The target is heat shock protein 70 from durum wheat (Triticum turgidum subsp. durum).

Target sequence: MVQEAEEFAEDRKVRDKVDARNKLEACIYSAQPTANGELGDKMDDGDREKVREAAREAIDWLEANPEADKDDYVEKLKQLEDVCSPAFATAYGNSGGGHDDDAEEDNDQDEL

Starting nanobody, numbered sequentially along the chain: EVQLVESGGGLVQAGGSLRLSCVASGITLGNGFNAWYRQPPGNERDWVATIRGGKPAYADSVKGRFTVSRDNAKNTLYLQMNSLEPEDTATYYCWDWGNLIWGQGTLVTVSS

Predicted complex (target, then binder):
């Protein structure tokens, strides 16, 4: 009854924290090999180095903060995404002619 | 609950073909930003192909031989691999940028 509800809520809290950490780690494990590999070769040198630096800083932060909570992981992930997302979009678009704005040839579908 | 599951890997002779599938559960791939990566034995994961809004891009090492596609009705990402070479031997991973989640991988072994 009440014990069962509290146990489920605590399980959800733990799972939410682990999920946030896993997403941060997944993003790092996307960022490093991408910057160091064939997509990175299509990046501007400055963007590539920014991605590498952001990934290293995120790894160092993870090691230094084993007691971090969900919100800390979410904030760190946002910082990493803000560097990675535009760099990867630009690199991806270099074979197709640009970043997201150029890829919107079909017009007026701006619903996210 | 949320997961990407790859399948279709196996042992194949050089010059052969395989088609990999990545079925998404708990999320919708849609017109999102999805990719295939591969990790050769003893090496880091590296980018293979991306599809975003229906537009594909490929690593130079696979261009002309591999085709990425997505079937939104089946919520599945595909990688058609033709003219396989021993250097294509790797574990292939599905990646979704929208939800920051990796699949667990499917092993492809190309023998000479």
């Amino acid at each position: 009854m009440v014990q069962e509800a509290e146990e489920f809520a605590e399980d959800r809290k733990v799972r939410d924290k682990v999920d946030a950490r896993n997403k941060l780690e997944a993003c790092i494990y996307s960022a490093q090999p991408t910057a160091n590999g064939e997509l990175g070769d299509k990046m501007d040198d400055g963007d590539r180095e920014k991605v590498r630096e952001a990934a290293r800083e995120a790894i160092d932060w993870l090691e230094a903060n084993p007691e971090a909570d969900k919100d800390d992981y979410v904030e760190k992930l946002k910082q990493l995404e803000d560097v990675c997302s535009p760099a990867f979009a630009t690199a991806y678009g270099n074979s197709g002619g640009g970043h997201d704005d150029d890829a919107e040839e079909d017009n007026d579908q701006d619903e996210l | 609950e949320v997961q990407l599951v790859e399948s279709g890997g196996g042992l194949v002779q050089a010059g052969g073909s395989l088609r990999l599938s990545c079925v998404a559960s708990g999320i919708t791939l849609g017109n999102g930003f999805n990719a295939w990566y591969r990790q050769p034995p003893g090496n880091e994961r590296d980018w293979v192909a991306t599809i975003r809004g229906g537009k594909p891009a490929y690593a130079d090492s696979v261009k002309g031989r591999f085709t990425v596609s997505r079937d939104n009705a089946k919520n599945t990402l595909y990688l058609q691999m033709n003219s396989l070479e021993p250097e294509d031997t790797a574990t292939y991973y599905c990646w979704d940028w929208g939800n920051l989640i990796w699949g667990q991988g499917t092993l492809v072994t190309v023998s000479s």

All structures and effects on binding described here are computed predictions rather than experimental measurements.

What does R52H, in the binder's CDR2, do to the complex?

Result: Predicted stability is essentially unchanged, and the starting nanobody remains the working design. R52 rests against target Y92 and makes a backbone hydrogen bond with it, while the shorter histidine holds no lasting contact. The arginine therefore seems dispensable.

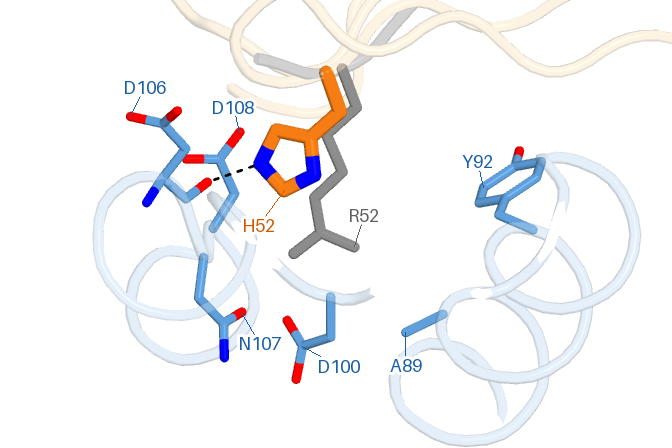
R52H near target A89 and Y92, with the old side chain in gray, the new one in orange and target residues in blue. Throughout, dashed lines are the polar contacts of just the one model drawn; only those that persist from model to model count as bonds in the text.

How does P56D+W95Y+N99T, spanning CDR2 and CDR3, fare?

Result: This mutant is predicted to destabilize the complex greatly. Binder W95 lies against target A26 and S30, whereas P56 and N99 only graze the target. Shrinking the tryptophan is a plausible cause, but the mutant cannot be placed reliably and the mutations are not separated.

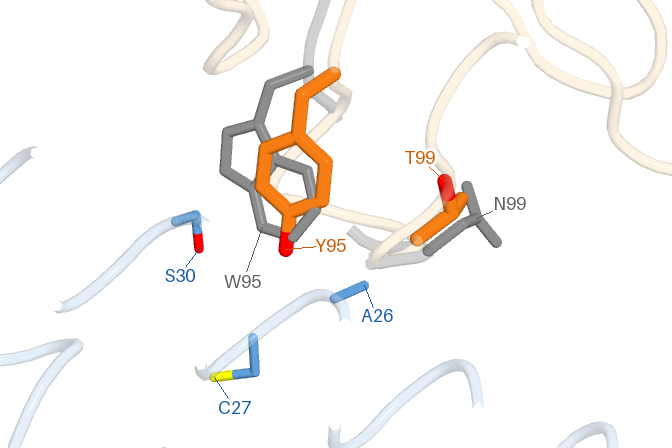
W95Y and N99T beside target A26, C27 and S30.

What about I51Y+W97R+N99D, in the same loops?

Result: The combination is predicted to destabilize the complex, and its binding geometry is uncertain. Binder I51 and N99 are peripheral, but W97 contacts target S30 and F88. Replacing that aromatic surface with a charged chain may cost packing, though the other mutations could contribute.

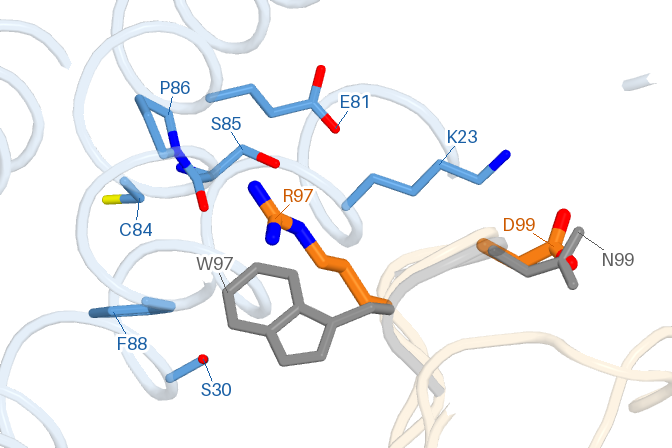
W97R and N99D overlaid on the earlier pose, near target K23, S30 and F88.

What follows from A59H in CDR2?

Result: Strong destabilization is predicted. The methyl group of binder A59 sits against target E38, which binder D60 and S61 hold by hydrogen bonds. A histidine ring may crowd this arrangement, although no dependable pose is available to show it.

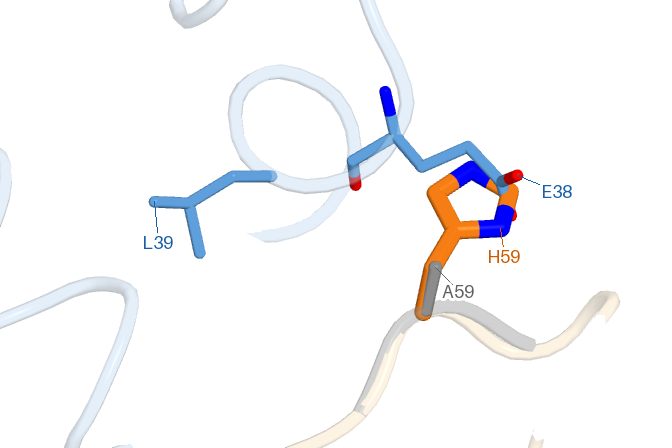
A59H overlaid on the earlier pose, beside target E38 and L39.

How does the complex respond to F33W in CDR1?

Result: The mutation is predicted to stabilize the complex and enters the working design. Binder F33 has no persistent target contact. The larger tryptophan reaches target F88 and Y92 and hydrogen-bonds to Y92, as binder T50 now also does. An indole probably suits this aromatic patch because it offers both a broad face and a hydrogen-bond donor.

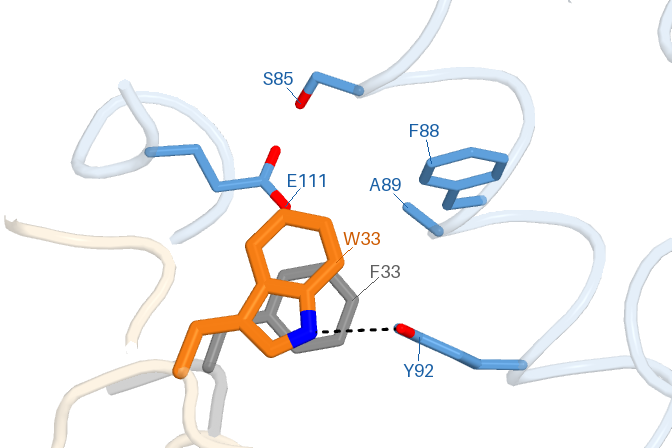
F33W among target S85, F88 and Y92.

What is the effect of L100K in CDR3?

Result: It is predicted to stabilize the complex greatly and is carried forward with F33W. Leucine touches target K23 and L77. Lysine keeps those contacts, adds target C27 and forms a salt bridge with target E81. Its hydrocarbon stem apparently stands in for leucine while its tip supplies a complementary charge. Binder W97 also gains contact with target C27, E81 and S85.

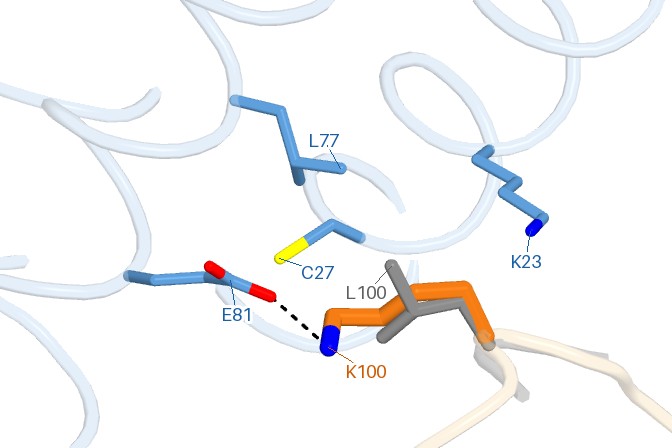
L100K with target K23, C27, L77 and E81.

What happens with N34L+T50N+R52H, across CDR1 and CDR2?

Result: Together these are predicted to stabilize the complex, and all join the working design. Binder R52, by now only skimming target A89 and E104, becomes a histidine that lies against target Y92 and hydrogen-bonds to it. Binder positions 50 and 33 lose their hydrogen bonds to Y92 but still touch it, and position 34 makes no steady contact before or after. Binder W97 gains target L112.

R52H alone is neutral in the starting nanobody, so its new contacts seem to depend on its surroundings. No single mutation can be credited with the gain.

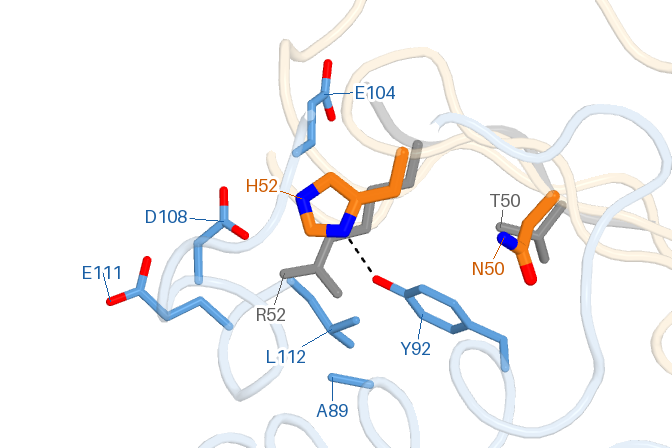
R52H and T50N near target A89, Y92 and E104.

How does K100W in CDR3 compare with the working design?

Result: It is predicted to destabilize the complex severely. The mutant has no trustworthy pose, but tryptophan cannot reproduce the salt bridge to target E81, and its rigid ring may fit poorly beside target K23 and C27.

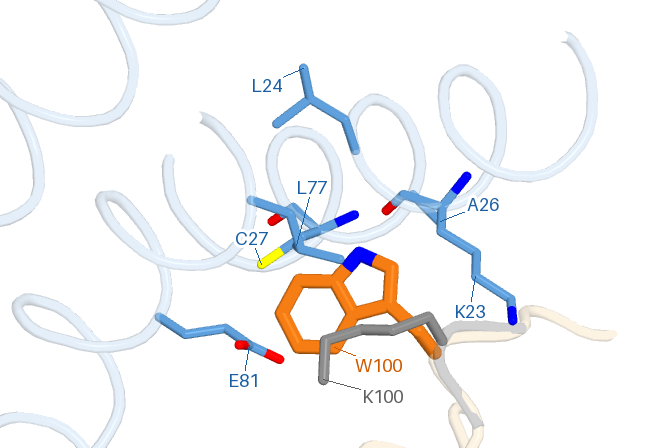
K100W overlaid on the earlier pose, among target K23, C27 and E81.

What does exchanging one CDR3 aromatic for another, W97Y, do?

Result: A large destabilization is predicted, with no clear placement on the target. Binder W97 spans target C27, E81, C84, F88 and L112. Tyrosine's smaller, more polar ring probably cannot cover the same surface.

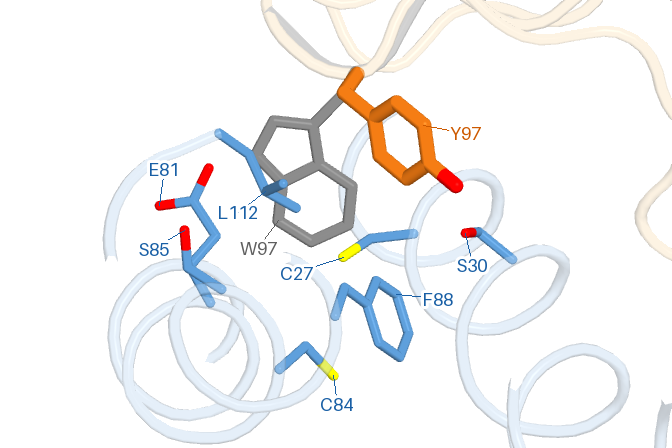
W97Y overlaid on the earlier pose, with target C27, E81, C84, F88 and L112.

How does G32Y+G53R+P56Q, in CDR1 and CDR2, turn out?

Result: This mutant is predicted to destabilize the complex sharply and cannot be positioned with confidence. The original residues make little or no target contact, so lost contacts do not explain it. Replacing glycines and a proline may alter the shape of the binder's loops.

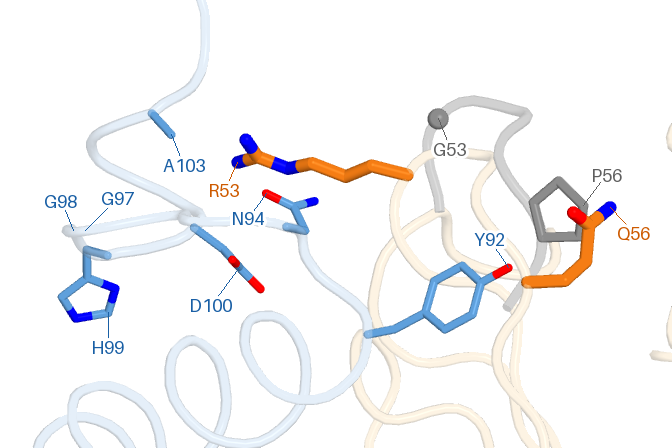
G53R and P56Q near target Y92, G97 and H99.

What comes of K55Y+N99E+K100Y, in CDR2 and CDR3?

Result: The prediction is a strongly destabilized complex of uncertain geometry. Binder K55 and N99 only brush the target, whereas K100 pairs with target E81. Losing that charge pair would fit the K100W result, though this mutant does not isolate it.

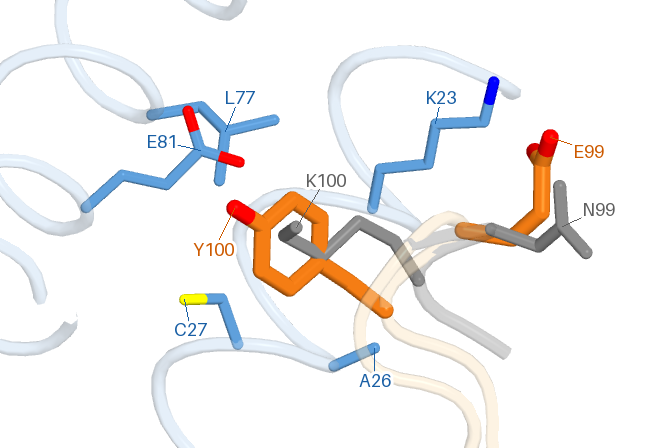
K100Y and N99E overlaid on the earlier pose, near target K23, C27 and E81.

What does P56T in CDR2 do alone?

Result: It is predicted to destabilize the complex greatly. Proline only grazes target G96, and threonine makes no lasting contact. Elsewhere, however, binder H52 loses its hydrogen bond to target Y92, and binder W97 loses target E81 and L112. Proline's constrained backbone may help position the residues that do make contact.

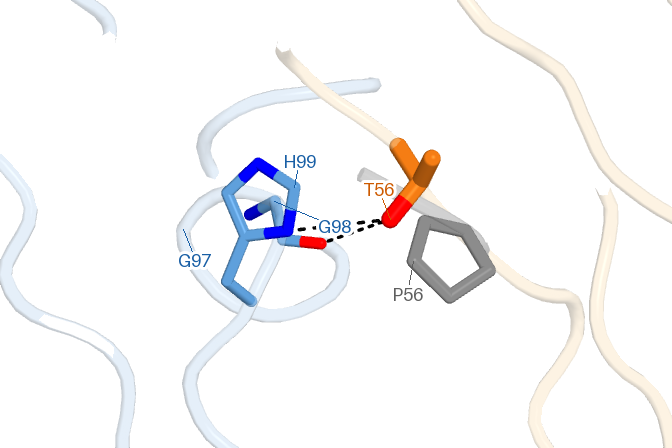
P56T beside target G97, G98 and H99.

How does A59R in CDR2 affect stability?

Result: The mutation is predicted to destabilize the complex. Arginine keeps alanine's contact with target E38 and adds a salt bridge. However, binder S61 loses its hydrogen bonds to E38, and the negative charge of binder D60 comes close to that glutamate. The disturbed network apparently costs more than the new charge pair provides.

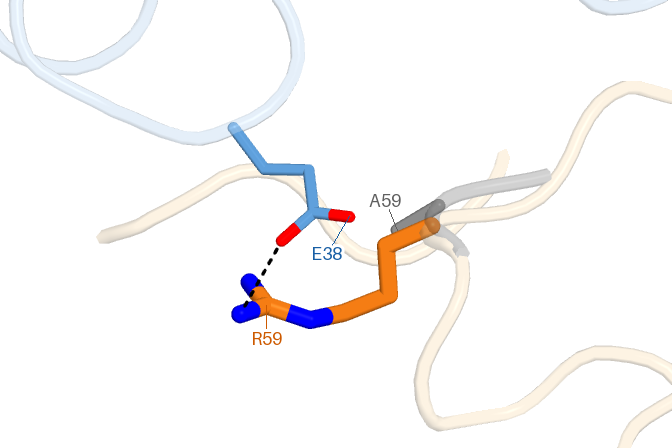
A59R beside target E38.

What is the outcome of N50D+P56K+N99A, in CDR2 and CDR3?

Result: These mutations are predicted to destabilize the complex severely, leaving no reliable pose. Binder N50, which touches target Y92, acquires a charge, while N99 has only a faint contact with target K23 to lose. Given P56T, removing the proline is a reasonable suspect, but its share is unknown.

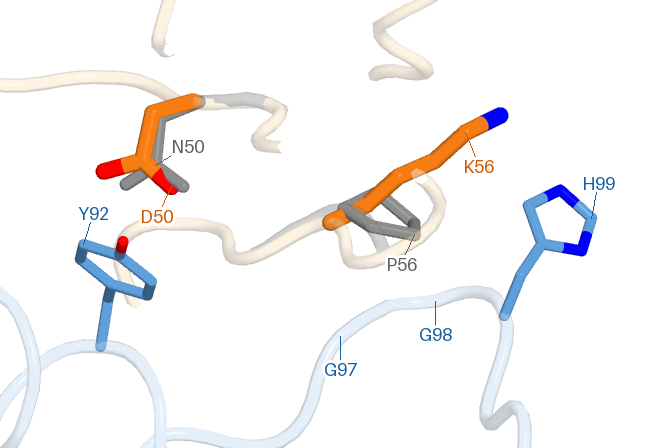
P56K and N50D overlaid on the earlier pose, near target Y92, G97 and H99.

What does H52Y change in CDR2?

Result: Tyrosine is predicted to destabilize the complex. Histidine nestles against target Y92 and hydrogen-bonds to it, whereas tyrosine contacts target D106 instead. The longer side chain may be unable to adopt histidine's geometry.

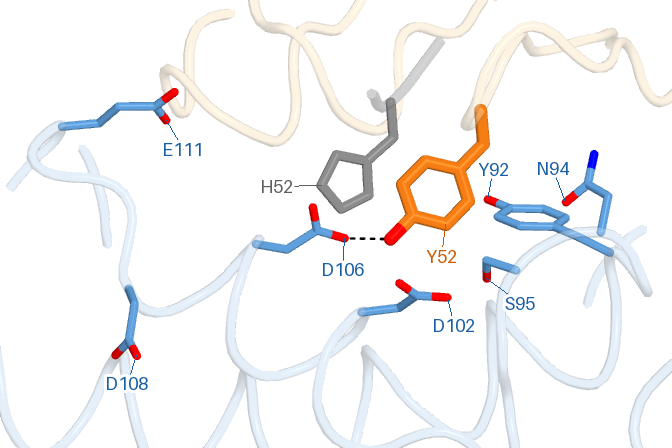
H52Y with target Y92 and D106.

How does the CDR3 reversion K100L fare?

Result: It is predicted to destabilize the complex greatly. Leucine touches target K23 and L77 again, but the salt bridge to target E81 disappears. Binder W97 also loses E81, and binder H52 loses target Y92. This mirrors L100K and suggests that lysine supports contacts beyond its own.

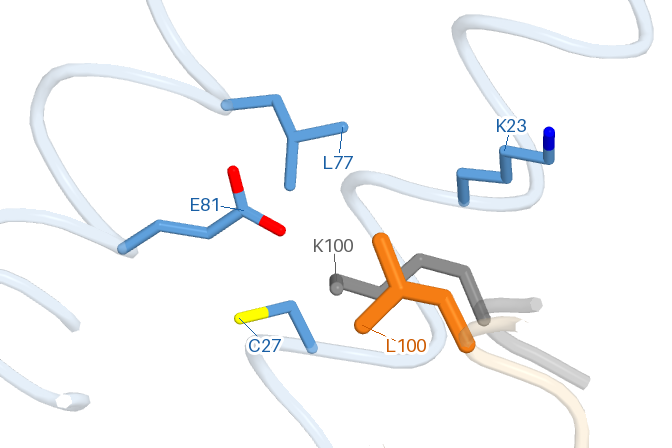
K100L among target K23, C27, L77 and E81.

The best design overall is F33W+N34L+T50N+R52H+L100K. Its interface is modelled with confidence, and it is predicted to form a far more stable complex than the starting nanobody.

Final sequence: EVQLVESGGGLVQAGGSLRLSCVASGITLGNGWLAWYRQPPGNERDWVANIHGGKPAYADSVKGRFTVSRDNAKNTLYLQMNSLEPEDTATYYCWDWGNKIWGQGTLVTVSS

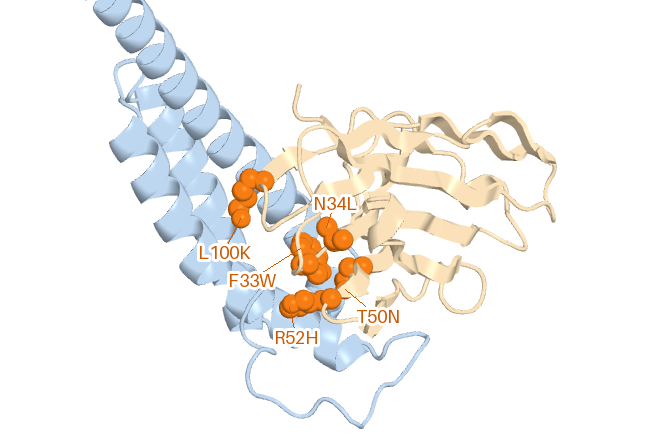
The whole final complex, with the target in pale blue, the binder in pale orange and side chains that differ from the start as orange spheres.

Against this target, the predictions favor broad aromatic side chains on the helical surface, together with a well-placed positive charge. Tryptophan at binder position 33 reaches target F88 and Y92, and tryptophan at 97 covers target C27, C84 and F88. Binder W95 and W102 lie over target A26 and S30, though neither is tested alone. Position 100 favors lysine, which combines nonpolar contact with a salt bridge to target E81. In the final setting, histidine at 52 suits target Y92, while a small alanine at 59 appears to leave room for binder D60 and S61 to engage target E38 and K42.

The predictions disfavor uncharged replacements for binder K100, tyrosine at 52 or 97, and bulky residues at 59, even one that gains a salt bridge. They also favor keeping binder P56, which seems to matter despite having almost no contact with the target.